The target is a bacterial type II toxin-antitoxin system toxin of the RelE/ParE family.

Target sequence: MKRLPAFFYALPSGREPVRDWLKELSFEDRRAIGEDIKDVEFAWPIGLPLCRPLREGLWEVRSSLPQGRNARVIFCERDGRMILLHAFIKKSPKTPASDIELALKRMKDIA

Starting binder sequence: SDEELIKEFREKISEYGFNGAIEYFKKKYGMNKEKFIKFFKIILAKTNDEIAELVKRFLDYLLQ

The two are predicted to dock like this:
């Protein structure tokens, strides 16, 4: 039984940026990230190393990918749902402020 | 027994989430980091189910 079922954030247009992002990934990357999201759904609340709090109610799922790459999926909790707001492959040790600000804008856009 | 403790840990994850299960075992059994590492190794030796992946990830984190 899922403790926090995952849903994709939808833009006003109806597009779901994290869903689209996942579709562009290789099978291996999508599987690794999907398994980590599933773990959050079933075991929430859960912290490091799987999830890290960011700020203002944002969290990140932390996925290790092949060849030493790392993915981040930024989410929030709303009404018992894990809302997937923004995702990216890391290029630096810290989650960039621009990625956090985009996720924050989307979180505030949720109805 | 080990089996009874593993069953209880699964139940507490279902009831409270992973963090809540950890806090429950800290309180009920006085478990510290060393005791959790030992417990997680026992879980990995005796199970291969849905919590084994989570436990392995946390064990690896604790050993770093």
């Amino acid at each position: 039984m899922k403790r926090l079922p995952a849903f994709f954030y939808a833009l006003p247009s109806g597009r779901e940026p994290v869903r689209d992002w996942l579709k562009e990934l290789s099978f291996e990357d999508r599987r690794a990230i999907g398994e980590d999201i599933k773990d959050v759904e079933f075991a929430w609340p859960i912290g490091l190393p799987l999830c890290r709090p960011l700020r203002e109610g944002l969290w990140e799922v932390r996925s290790s990918l092949p060849q030493g790459r790392n993915a981040r999926v930024i989410f929030c909790e709303r009404d018992g749902r894990m809302i997937l707001l923004h995702a990216f492959i890391k290029k630096s040790p810290k989650t960039p402020a621009s990625d956090i600000e985009l996720a924050l804008k989307r979180m505030k856009d949720i109805a | 027994s080990d089996e009874e403790l593993i069953k209880e840990f699964r139940e507490k994850i279902s009831e409270y989430g992973f963090n809540g299960a950890i806090e429950y075992f800290k309180k009920k059994y006085g478990m510290n980091k060393e005791k959790f590492i030992k417990f997680f190794k026992i879980i990995l030796a005796k199970t291969n189910d849905e919590i084994a992946e989570l436990v392995k990830r946390f064990l690896d984190y604790l050993l770093q």

Every structure and outcome here is a computational prediction, and none has been measured.

## Step 1: R57V

We begin with R57V, and predicted binding is much weaker. In binder helix 4, R57 forms a salt bridge with the target's D36 and rests against its P49 and L50. With valine, the model cannot place the binder reliably. Perhaps a short, branched, nonpolar side chain suits this partly acidic site poorly.

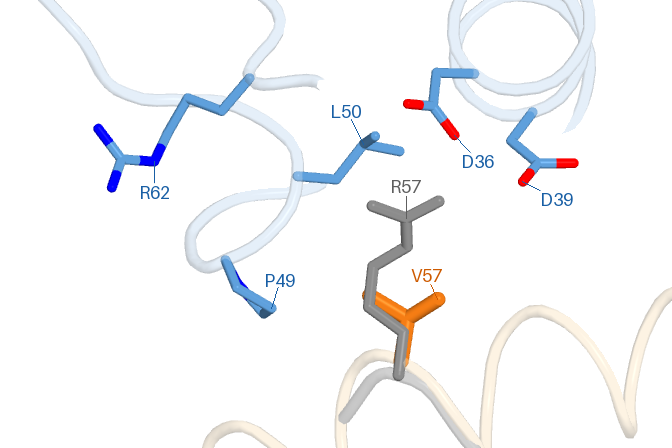
R57V overlaid on the earlier pose, with the old side chain gray, the new one orange, and target D36, D39, P49, L50 and R62 blue. Only one of the repeated predictions is pictured each time, with dashes for its possible hydrogen bonds; a bond that most other predictions lack is treated as absent in the text.

## Step 2: R57E

At the same position, R57E is expected to reduce affinity sharply. No dependable complex emerges, but repulsion is a reasonable guess, since an acid replaces the partner of target D36. The starting design remains the current lead.

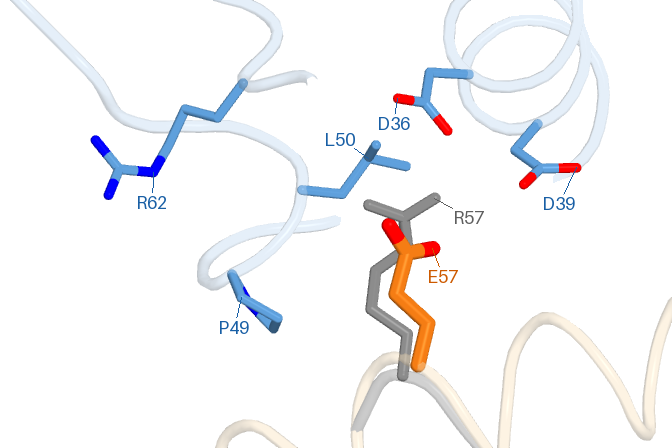
R57E overlaid on the earlier pose, near target D36, D39 and R62.

## Step 3: F18I

In helix 2, F18I makes predicted binding far weaker. The binder's F18 makes backbone hydrogen bonds with target A43 and P45 and lies against I46. Isoleucine leaves the binding position uncertain, suggesting that the ring helps seat this stretch of backbone.

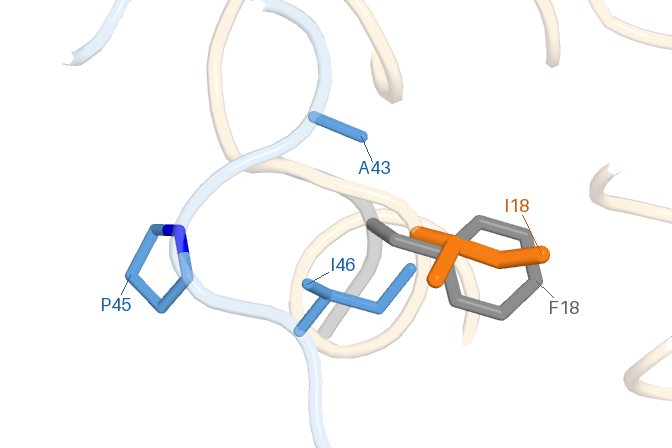
F18I overlaid on the earlier pose, beside target A43, P45 and I46.

## Step 4: E50R

Back in helix 4, E50R is expected to enhance affinity greatly. The glutamate has no stable contact, whereas arginine forms salt bridges with E35 and D39 on a target helix. Matching this acidic patch probably explains the gain. Elsewhere, binder L54 meets target I46 and binder R57 bonds to the backbone of target R62, while binder N19 loses its hydrogen bond to target G47. We carry E50R forward.

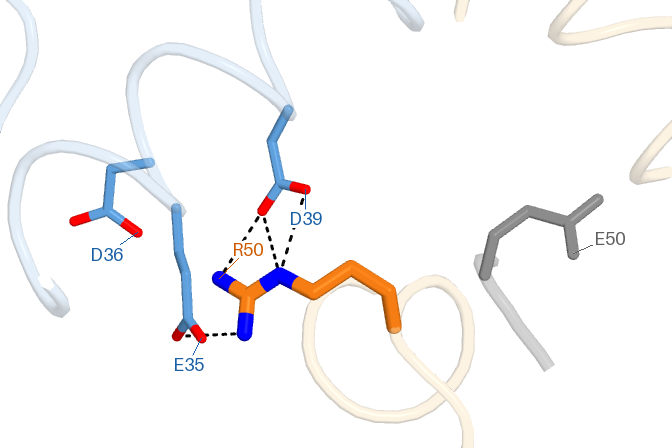
E50R with target E35, D36 and D39.

## Step 5: I13Y

With I13Y, predicted binding is much weaker than for the current lead. I13, in binder helix 1, sits against the target's small A43. Tyrosine may be too bulky here, though there is no reliable complex to inspect.

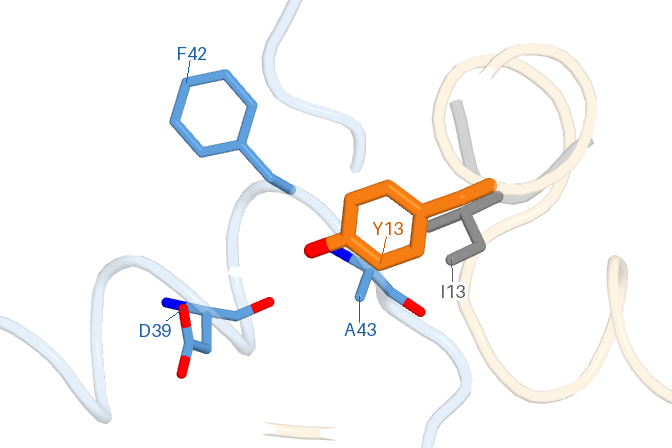
I13Y overlaid on the earlier pose, near target D39, F42 and A43.

## Step 6: E53R

Next comes E53R, and predicted binding is stronger. In the current lead, this helix 4 glutamate holds no lasting contact. Arginine lies along target E35 and D39 and forms salt bridges with D36 and D39, so the acidic patch seems to welcome another positive charge. This variant becomes the current lead.

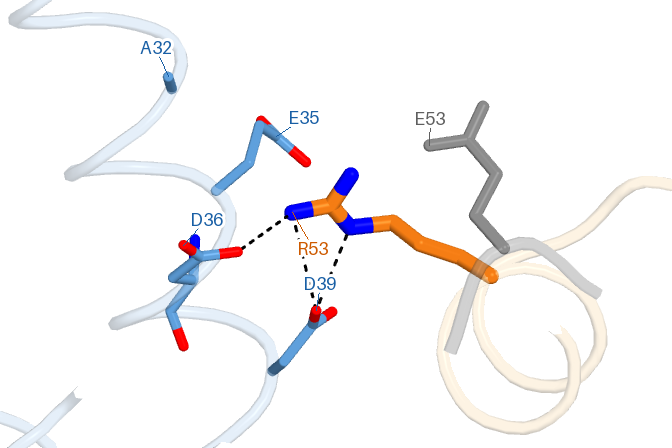
E53R with target A32, E35, D36 and D39.

## Step 7: R50E

Restoring glutamate with R50E is expected to reduce affinity. The binder's R50 pairs with target E35 and D39, bonds to the E35 backbone, and leans on K38 and F42, despite sharing the lysine's charge. Glutamate keeps none of this, and binder R53 loses its bridge to target D36. We keep R50.

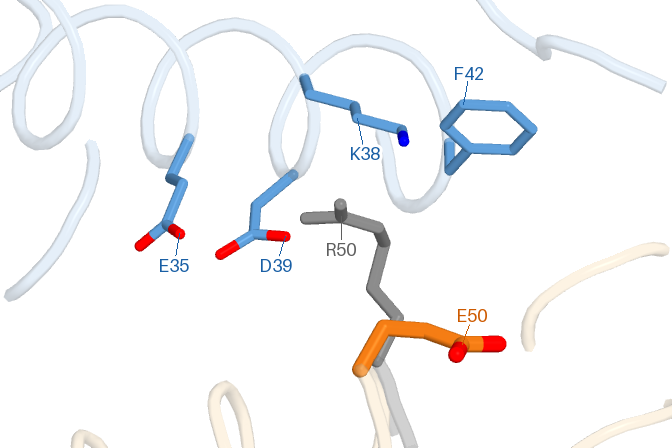
R50E with target E35, K38, D39 and F42.

## Step 8: L54D

Predicted binding becomes far weaker with L54D. This helix 4 leucine rests on target D39 and A43, and with aspartate the model finds no convincing arrangement. The likely cost is losing nonpolar contact while placing one acid beside another.

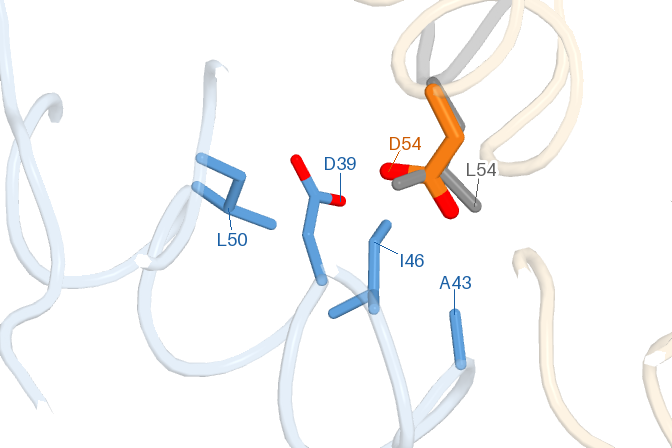
L54D overlaid on the earlier pose, near target D39, A43, I46 and L50.

## Step 9: Y16E

Y16E leaves predicted binding about the same. The helix 1 tyrosine only grazes target R3, W44 and P45. Glutamate likewise skims R3 and P45 without forming a salt bridge, so little seems gained or lost. The current lead stands.

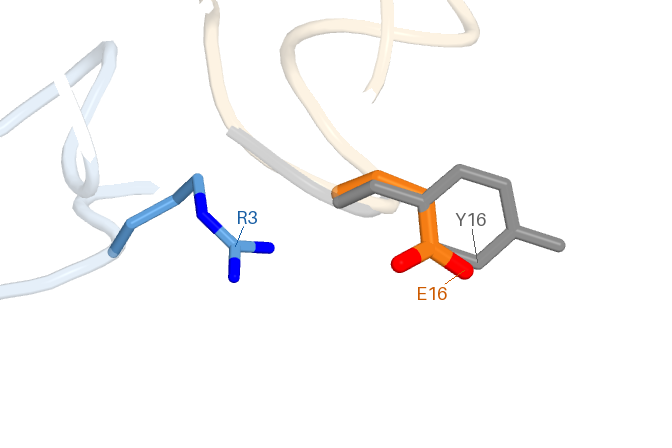
Y16E beside target R3.

## Step 10: Y16R, L54F and R57Y

Together, Y16R, L54F and R57Y are expected to reduce affinity greatly. Binder position 16 stays peripheral, and F54 touches target D39 and A43 as leucine does. Binder Y57 hydrogen bonds to target D36 and D39, but gives up the D36 salt bridge and the bond to R62's backbone. Those losses or aromatic crowding could matter, but we cannot single out one change.

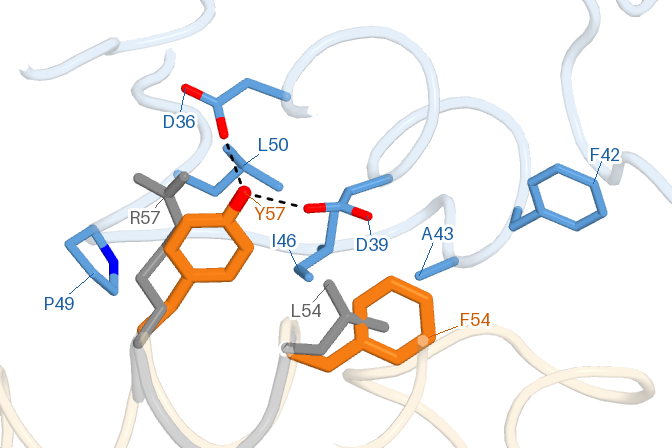
R57Y and L54F with target D36, D39, A43, P49 and L50.

## Step 11: I13E, Y16Q and G17Y

Combining I13E, Y16Q and G17Y gives much weaker predicted binding. Binder E13 gains a salt bridge to target R3, and the binder's loop residue Y17 meets R3 and P45, while its Q16 makes no lasting contact. However, backbone hydrogen bonds vanish from binder S14 and E15 to target R3, and from binder F18 to target A43. Together, the changes may displace this segment.

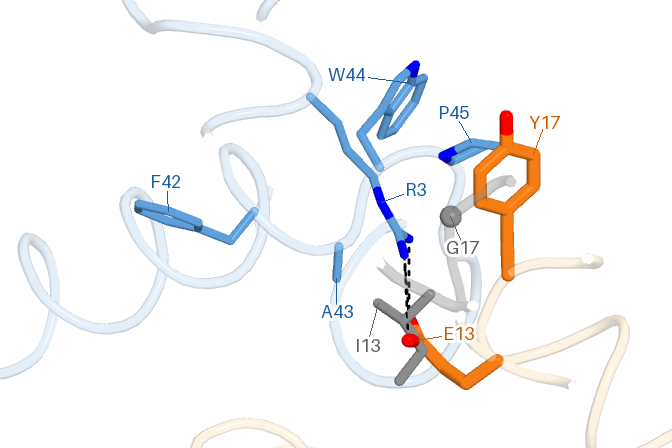
G17Y and I13E with target R3, F42, A43, W44 and P45.

## Step 12: R50H

With R50H, predicted binding is weaker. The salt bridges to target E35 and D39 disappear, and binder L54 loses touch with target A43. Histidine, shorter and mostly uncharged, apparently cannot engage the acids as arginine does.

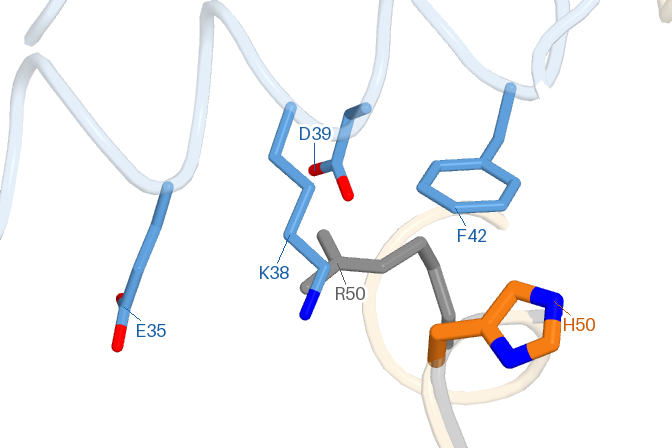
R50H with target E35, K38, D39 and F42.

## Step 13: I51L, L54V and F58Y

The helix 4 changes I51L, L54V and F58Y are expected to enhance affinity. Binder L51 reaches target F42, where isoleucine has no stable contact, and V54 adds F42 while keeping D39 and A43. Binder Y58, like the phenylalanine, only brushes target L48 and P49. Meanwhile, binder I13 shifts from target A43 to F42, and binder F18 settles against A43. Closer packing around F42 plausibly helps, though no change is tested alone. All three enter the current lead.

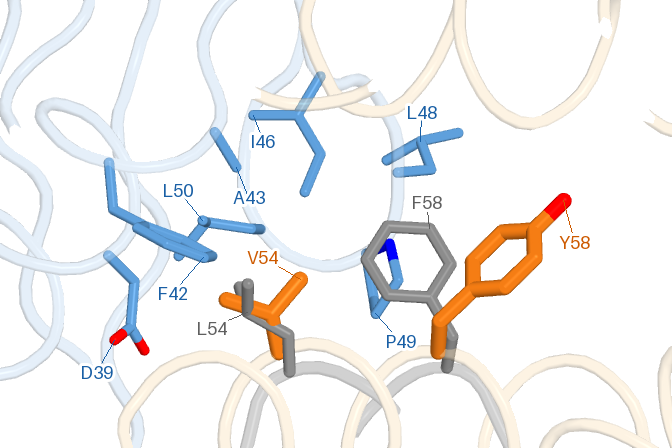
L54V and F58Y with target D39, F42, A43, L48 and P49.

## Step 14: I13L, S14W and R50W

For I13L, S14W and R50W, predicted binding is far weaker. Binder L13 touches target A43 instead of F42, while binder W14 retains the backbone bond to target R3. Binder W50 lies on target F42 and A43 but forms no salt bridges. The binder's R53 also loses target D36, and its V54 loses F42. Poorer charge pairing and altered packing may both contribute.

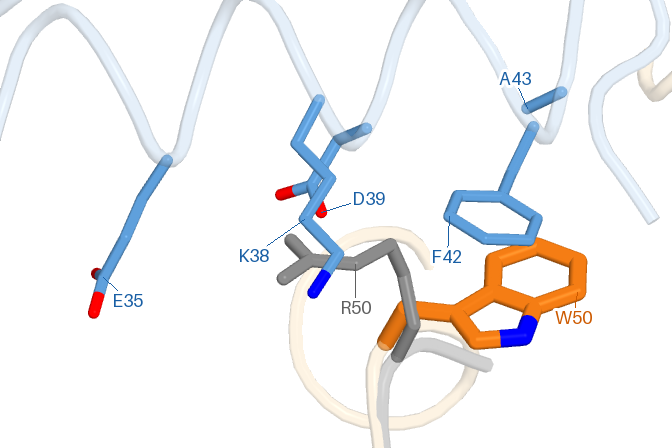
R50W with target E35, K38, D39, F42 and A43.

## Step 15: G17Y, R57I and Y61W

We expect G17Y, R57I and Y61W to reduce affinity sharply. In the current lead, G17 skims target R3 and A43 through P45, R57 pairs with target D36, and Y61 covers target L48 and P49. The variant has no trustworthy placement, so contacts cannot tell us which change matters.

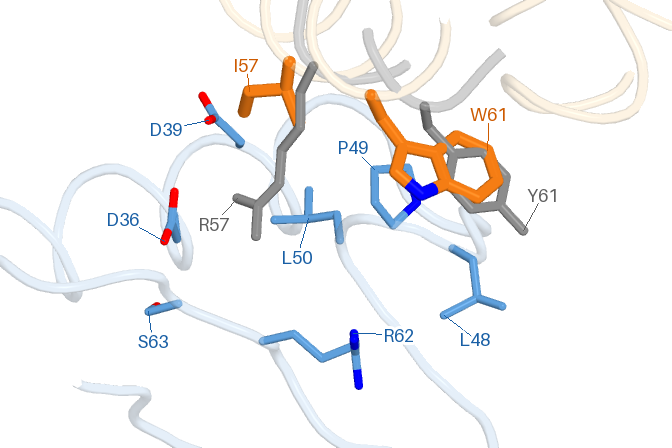
R57I and Y61W overlaid on the earlier pose, near target D36, L48, P49, L50 and R62.

## Step 16: R57N

Predicted binding is essentially unchanged with R57N. Asparagine gives up the bonds to target D36 and R62 and only grazes P49 and L50, while binder I13 regains target A43. The contacts do not readily explain this tolerance. Perhaps, with binder R50 and R53 now engaging the acids, a neutral polar residue suffices. We retain R57.

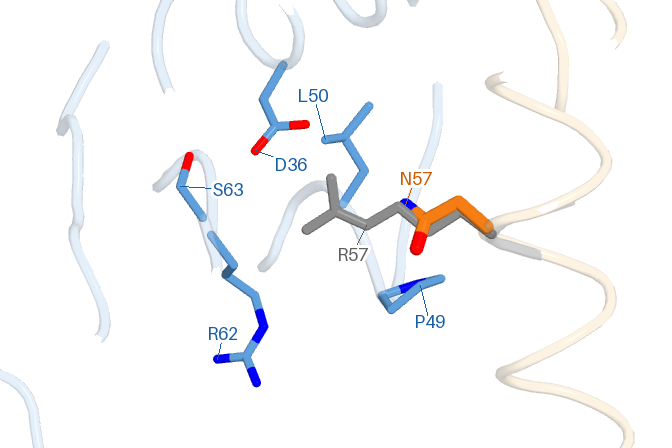
R57N with target D36, P49, L50, R62 and S63.

## What this target wants

The best design overall comes from step 13 and carries E50R, I51L, E53R, L54V and F58Y. Its predicted binding is much stronger than the starting design's.

Final binder sequence: SDEELIKEFREKISEYGFNGAIEYFKKKYGMNKEKFIKFFKIILAKTNDRLARVVKRYLDYLLQ

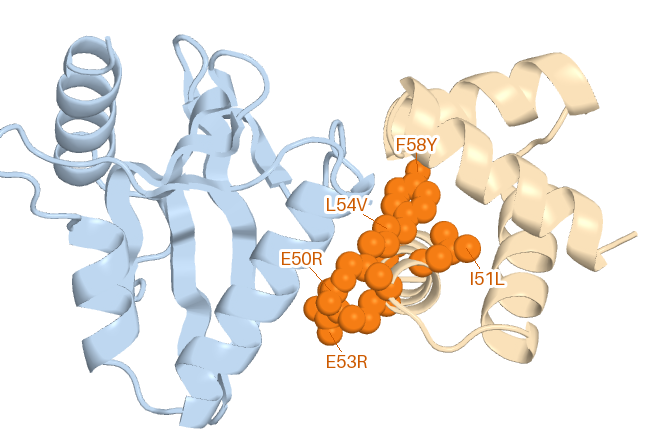
The final complex, with the target pale blue, the binder pale orange, and side chains that differ from the start as orange spheres.

The predictions favor arginines at binder positions 50 and 53, facing the target's acidic E35, D36 and D39. Beside them, they favor modest aliphatic side chains around target F42, here binder I13, L51 and V54, although the last two are tested only within a group.

The favored designs also preserve backbone hydrogen bonds from binder S14 and E15 to target R3, and from binder F18 and N19 to the target's A43 to P45 stretch. They keep a ring at binder position 18, and binder Y61 against target L48 and P49. Binder position 57 suits arginine, with asparagine tolerated in the final design, and position 16 accepts glutamate.

The predictions argue against acids at binder positions 50, 53, 54 and 57, histidine at 50, tyrosine at 13, isoleucine at 18 and valine at 57.